Interviewer: The target is the long form of the type VI secretion system protein TssL, from an unclassified Pseudoalteromonas: MVVKKSNDRIRISIKSESLFNQGNSQLLPSFQPILEKLALSLEGTKGRILITGHTDDTPISTDRYPSNWHLSLARATQVANSMAKSTNLSGRLWPEGKGAAEPIASNSDSASRSLNRRIEIDLLF

The starting nanobody, numbered sequentially, is: QVQLQESGGGLVQAGGSLRLSCAASGTTFTNVIMGWYRQAPGKQREWVAGIFSDGRINYADFVKGRFTISRDNAKNTVFLQMNSLKPEDTAVYYCNRLDLTGGGILSPWGKGTQVTVSS

The predicted pose of the binder on its target:
Amino acid sequence: MVVKKSNDRIRISIKSESLFNQGNSQLLPSFQPILEKLALSLEGTKGRILITGHTDDTPISTDRYPSNWHLSLARATQVANSMAKSTNLSGRLWPEGKGAAEPIASNSDSASRSLNRRIEIDLLF
Amino acid sequence: QVQLQESGGGLVQAGGSLRLSCAASGTTFTNVIMGWYRQAPGKQREWVAGIFSDGRINYADFVKGRFTISRDNAKNTVFLQMNSLKPEDTAVYYCNRLDLTGGGILSPWGKGTQVTVSS
């Protein structure tokens, strides 16, 4: 989990492997308490909370997830639903899927591709 | 149960247009993608376009601005306006609903609607 502050937001980046099994959007039970603590800490703030799913450029096409967009949006939606549970955040949470469209590292090697497989949670000022 | 009925297919010359419709019955849902898919003979079914319950839209790369997905929430109907049709667009077209809650569940596939584009 990496936290960065900029002029217009606080960004929390979480590797997808910490949150989900491969090819899946169901949250791992081990990470759910961490998301709950994060959600509680955000209750004292104002503003929209963007939750953006990202993949690497490996194409997926299954019945459940016909594209990387579908998987990334499903993952962001599950994070949003988990954070809304037992908090007042429901109206502030905005799930979004970007598929492979916004890489932060090269897709040329395993380590760089792992950086692209991520959820970004942005508190907008 | 959700049931999906596709219509609007037919035979059209290259460069022509068709408008497909998908009537959905069942309960209304949040966190769903309504989508269009197609399957040409001997090929796997492939995704064409999707519209999320809040109106956000995405398209497969091969669409290249030629198709437009839309939704009438009051009638629970999804549309695919297909313009500038090419022979490679010939396929059976299907709609489906993907529920993103709990890891996603697709509805059973309907019969689809045949689109045939002649050169």

Designer: Every structure and effect here comes from computational prediction, assessed at the binding interface, rather than from measurement.

Interviewer: Is the nanobody's F52I/N58W variant worth synthesizing for tighter binding?

Designer: No, it is predicted to bind far worse. In CDR2, Phe52 rests on the target's Leu73, and Asn58 on its Trp69. The variant finds no reliable placement. Tryptophan may crowd that helix, but I can't separate the changes.

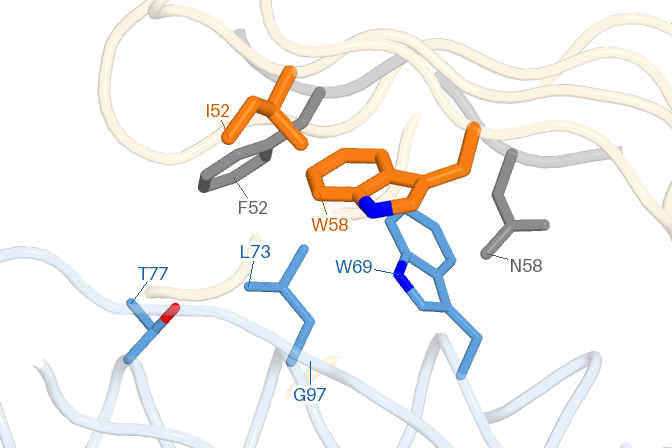
F52I/N58W near the target's Trp69, Leu73 and Thr77, with old side chains gray, new ones orange and target residues blue. Here and below, any dashes link polar atoms that lie close in one sampled model; the text goes by what most predictions agree on, which may be fewer bonds.

Interviewer: Does G104E leave binding unchanged?

Designer: No, predicted binding drops sharply. Gly104 in CDR3 hydrogen-bonds through its backbone to the target's Arg64. Glutamate might seem a natural partner for arginine, yet no dependable complex emerges. Perhaps the loop cannot accommodate a charge there.

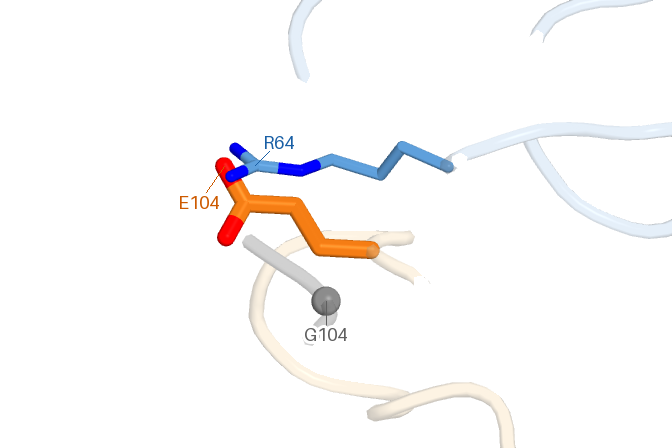
G104E overlaid on the earlier pose, beside the target's Arg64.

Interviewer: Might L100I be expected to bind more poorly?

Designer: No, it should bind better, and becomes the current lead. Leu100 in CDR3 lies against the target's Leu73, Ala74 and Thr77, with a backbone hydrogen bond to Gln78. Isoleucine keeps only Leu73 and Ala74. The binder's Leu98 gains the target's Pro66, but the loop loses links to target residues 63 to 65, so the contacts don't readily explain the gain.

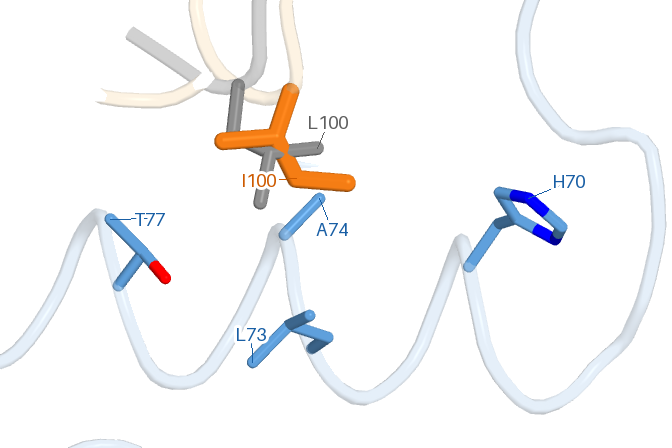
L100I with the target's His70, Leu73, Ala74 and Thr77.

Interviewer: What's the binding verdict on R56K?

Designer: Unfavorable: much weaker predicted binding. Arg56 in CDR2 hydrogen-bonds to the backbone of the target's Pro95 and leans on Glu96. With lysine, the model cannot settle on a pose. Keeping the positive charge is apparently not enough here.

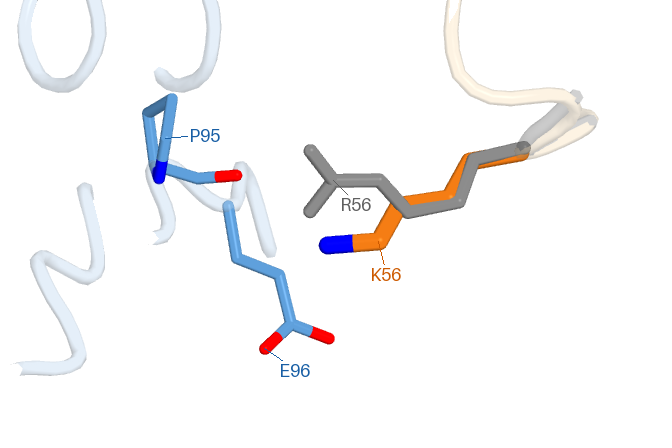
R56K overlaid on the earlier pose, near the target's Pro95 and Glu96.

Interviewer: Does F52T/G104I favor binding or disfavor it?

Designer: The prediction favors it, making this the current lead. Where Phe52 met the target's Leu73, the smaller threonine meets Trp69. Gly104 only grazed the target's Asp63 and Arg64, and isoleucine finds no lasting partner. The binder's Thr101 gains a backbone hydrogen bond to the target's Ser25, while its Ile33 loses His70. Neither change can take the credit alone.

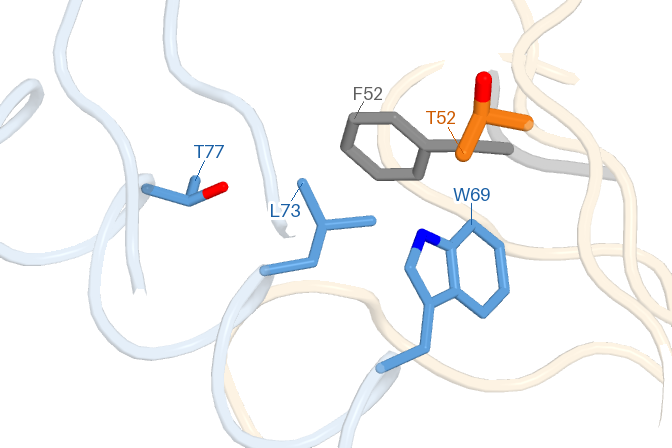
F52T with the target's Trp69, Leu73 and Thr77.

Interviewer: Is R56P/T101S/G102Q/G103D worth making?

Designer: No, it probably binds far worse, and has no credible pose. In the current lead, Arg56 bonds to the target's Pro95, Thr101 bonds to Ser25 and touches Thr77 and Gln78, Gly102 bonds to Arg64, and Gly103 skims Asp63 and Arg64. Adding proline and replacing glycines could restrict both loops, though the culprit is unclear.

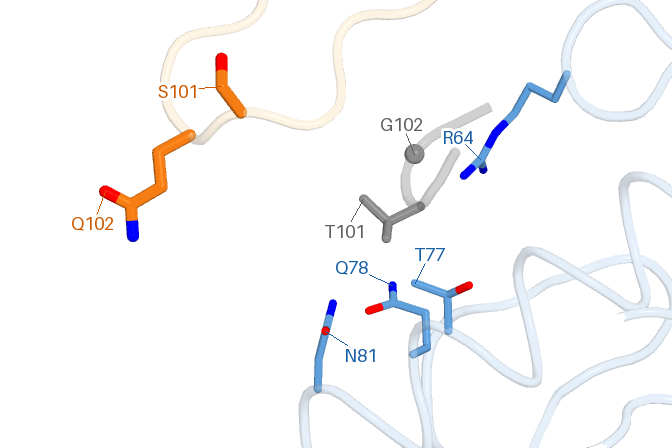
T101S/G102Q overlaid on the earlier pose, with the target's Arg64, Thr77, Gln78 and Asn81.

Interviewer: Does I100L/G102L leave binding as it is?

Designer: No, computed binding falls steeply. Leu100 touches the target's Leu73 just as isoleucine does. Leu102 only brushes Arg64, giving up glycine's backbone hydrogen bond, and the binder's Thr101 loses the target's Thr77. The loop seems to sit less snugly.

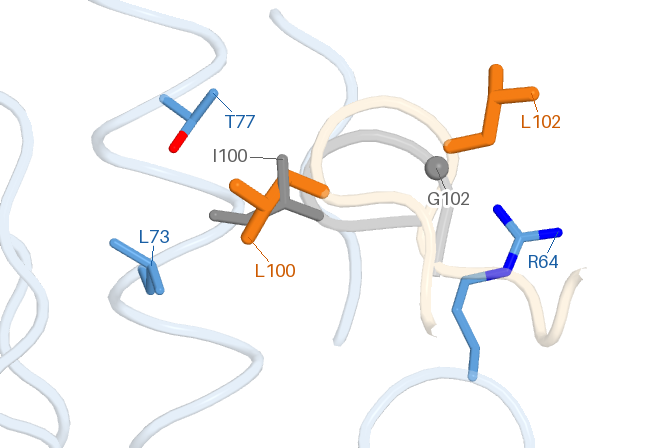
I100L/G102L with the target's Arg64, Leu73 and Thr77.

Interviewer: Would you expect R56S/L98F/I100L/G102A to bind more poorly?

Designer: No, it should bind better, and it takes over as the current lead. In CDR3, Phe98 keeps leucine's contacts with the target's Pro66 and His70 and adds Tyr65, plausibly because a broad ring suits those cyclic side chains. Leu100 extends from Leu73 to Ala74 and Thr77. Ser56 gives up the bond to Pro95 and Ala102 the bond to Arg64, so neither bond looks essential.

Elsewhere, the binder's Ile33 and Tyr37 regain the target's His70 and Pro66, respectively. Thr101 trades Ser25 and Thr77 for a backbone bond to Gln78. The gain belongs to the changes as a set.

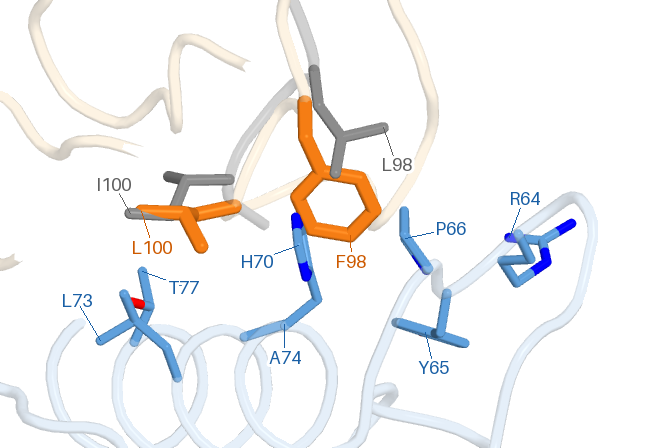
L98F/I100L with the target's Arg64, Tyr65, Pro66, His70, Leu73, Ala74 and Thr77.

Interviewer: What's the verdict on G50N/L100F?

Designer: Unfavorable: far weaker binding is predicted, with no trustworthy placement. Gly50 in CDR2 sits at the fringe of the target's Trp69, while Leu100 fits against Leu73, Ala74 and Thr77. Both replacements add bulk, so crowding at either site is plausible.

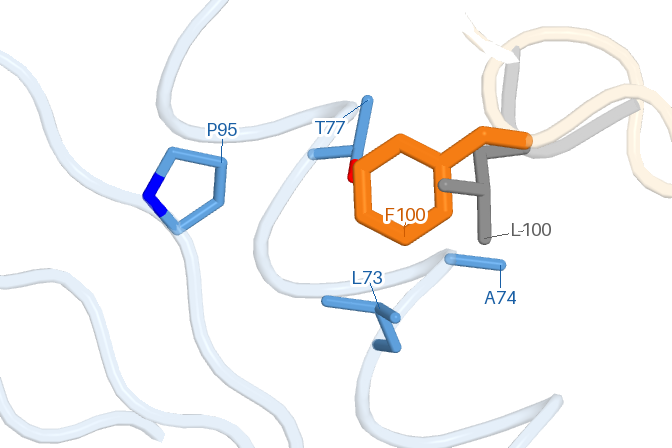
L100F overlaid on the earlier pose, with the target's Leu73, Ala74, Thr77 and Pro95.

Interviewer: Does A102L help binding or hinder it?

Designer: It helps in the prediction, and this is now the current lead. Alanine hardly reaches the target's Arg64, whereas Leu102 hydrogen-bonds to it through the backbone. The binder's Ile104 now rests on Arg64, and its Ile105 on Pro66. I infer that leucine helps position the loop. It also appeared in the much poorer I100L/G102L design, so its value seems to depend on the surrounding residues.

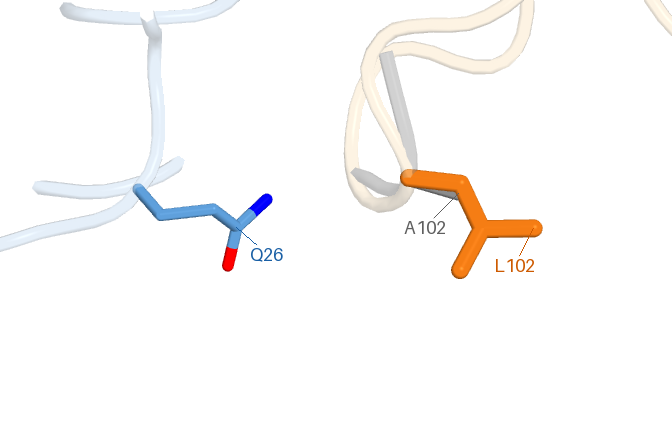
A102L near the target's Gln26.

Interviewer: Is G50Y/S56R/F98N/L102V worth synthesizing?

Designer: No, it probably binds far worse; no convincing complex forms. Gly50 and Ser56 only skim the target's Trp69, but Phe98 covers Tyr65, Pro66, His70 and Ala74, and Leu102 bonds to Arg64. Swapping that ring for a small polar group could be costly, as could tyrosine's bulk at 50, but neither is isolated.

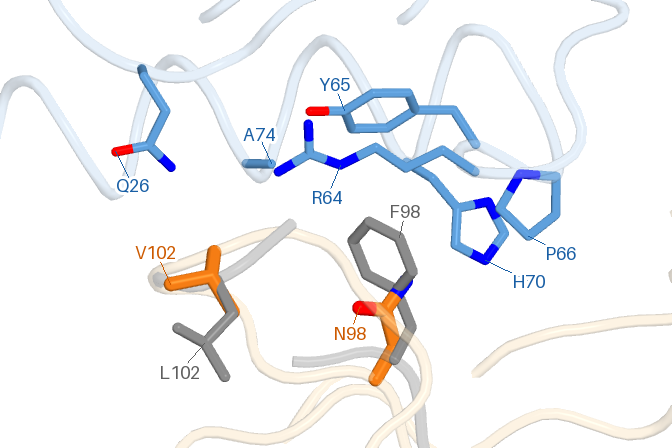
F98N/L102V overlaid on the earlier pose, with the target's Gln26, Arg64, Tyr65, Pro66, His70 and Ala74.

Interviewer: Does F98W/I104D leave binding unchanged?

Designer: No, predicted binding goes down. Trp98 keeps phenylalanine's partners and adds a hydrogen bond to the backbone of the target's Arg64. Asp104 lies against Arg64, as isoleucine does. However, the binder's Leu100 loses Ala74, Thr101 loses a hydrogen bond to Asn81, and Ile105 loses Pro66. The new bond apparently can't offset loosening along the loop.

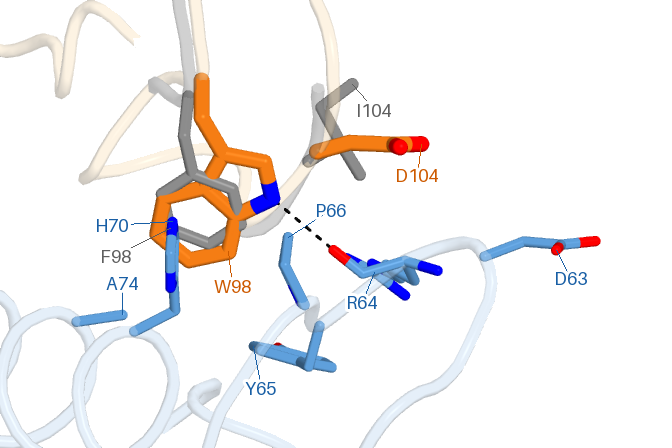
F98W/I104D with the target's Asp63, Arg64, Tyr65, Pro66, His70 and Ala74.

Interviewer: Might I33Q/N58E bind more poorly?

Designer: Yes, much poorer binding is expected, and the pose becomes uncertain. Ile33 in CDR1 nestles against the target's Trp69, His70 and Leu73, and Asn58 also touches Trp69. A polar glutamine and a charged glutamate probably suit this largely hydrophobic face badly, though either could be responsible.

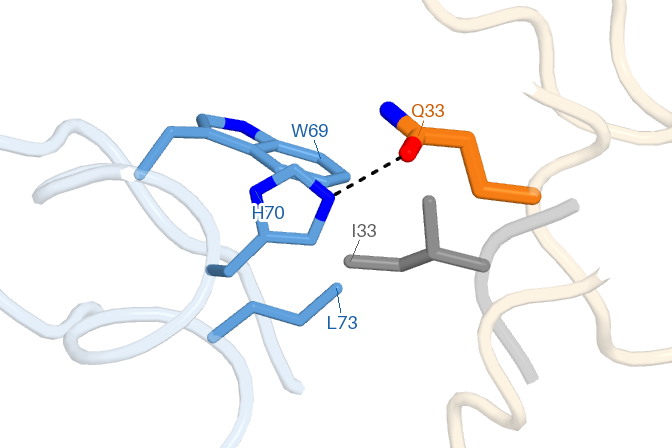
I33Q with the target's Trp69, His70 and Leu73.

Interviewer: What's your verdict on I57L/F98L/L102A/I104L?

Designer: Unfavorable: much weaker modelled binding. Leu98 only grazes the target's His70, abandoning most of the patch phenylalanine covers. Ala102 loses the bond to Arg64, and position 57 its faint touch on Trp69. Leu104 spreads from Arg64 onto Tyr65 and Ala74, but the binder's Leu100 loses Thr77, and Thr101 its bonds to Gln78 and Asn81. Staying hydrophobic doesn't seem to guarantee a fit.

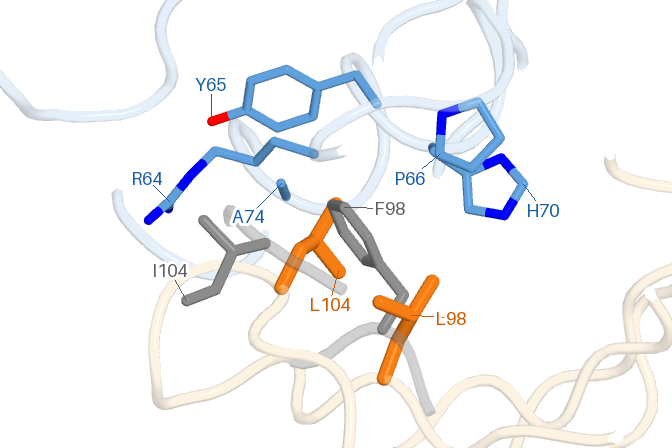
F98L/I104L with the target's Arg64, Tyr65, Pro66, His70 and Ala74.

Interviewer: Does L100S favor binding or disfavor it?

Designer: The prediction strongly disfavors it. Serine still touches the target's Leu73 and Thr77, even hydrogen-bonding to the latter, but loses Ala74. The binder's Tyr37 gains His70 and its Asp54 gains Trp94, while its Ile33, Trp47 and Thr52 lose His70, Pro66 and Trp69, respectively. This suggests that the nanobody shifts without leucine's nonpolar bulk.

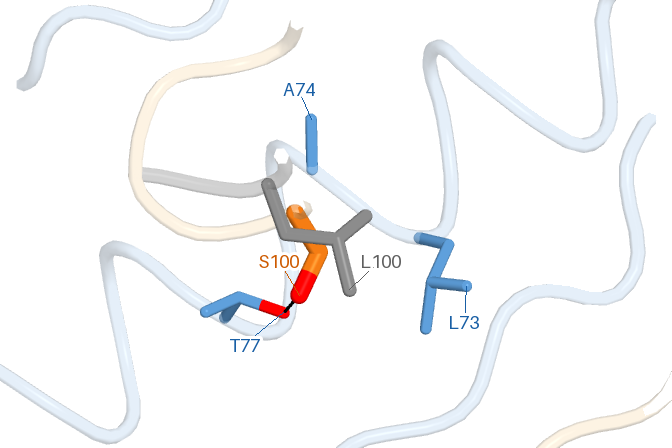
L100S with the target's Leu73, Ala74 and Thr77.

Interviewer: Which design comes out best overall?

Designer: The current lead, carrying F52T/R56S/L98F/G102L/G104I. It has a confidently modelled interface and is predicted to bind far better than the start. Its sequence is: QVQLQESGGGLVQAGGSLRLSCAASGTTFTNVIMGWYRQAPGKQREWVAGITSDGSINYADFVKGRFTISRDNAKNTVFLQMNSLKPEDTAVYYCNRFDLTLGIILSPWGKGTQVTVSS

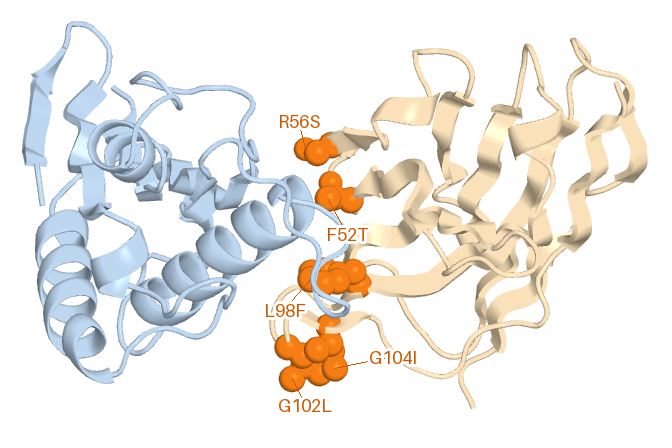
The whole final complex, with the target pale blue, the binder pale orange and side chains that differ from the start as orange spheres.

Interviewer: What does this target want from a binder?

Designer: The predictions favor mostly nonpolar coverage of its helix from Trp69 to Thr77 and the loop just before it. The binder's Ile33 and framework Tyr37 and Trp47 cover the target's Pro66, Trp69, His70 and Leu73 between them, with the modest-sized Thr52 and Asn58 beside Trp69. In CDR3, they favor phenylalanine at 98, against Tyr65, Pro66, His70 and Ala74, and leucine or isoleucine at 100, against Leu73 and Ala74.

At the edges, the binder's Thr101 hydrogen-bonds to the target's Gln78 and Asn81, the backbones of Leu102 and Gly103 bond to Arg64, and Ile104 and Ile105 rest on Arg64 and Pro66.

The predictions argue against serine at 100, acidic residues at 104 and, in the setting tried, lysine at 56. More tentatively, since these changes come with others, they disfavor bulk at 50 or 58, a polar residue at 33 and losing the ring at 98.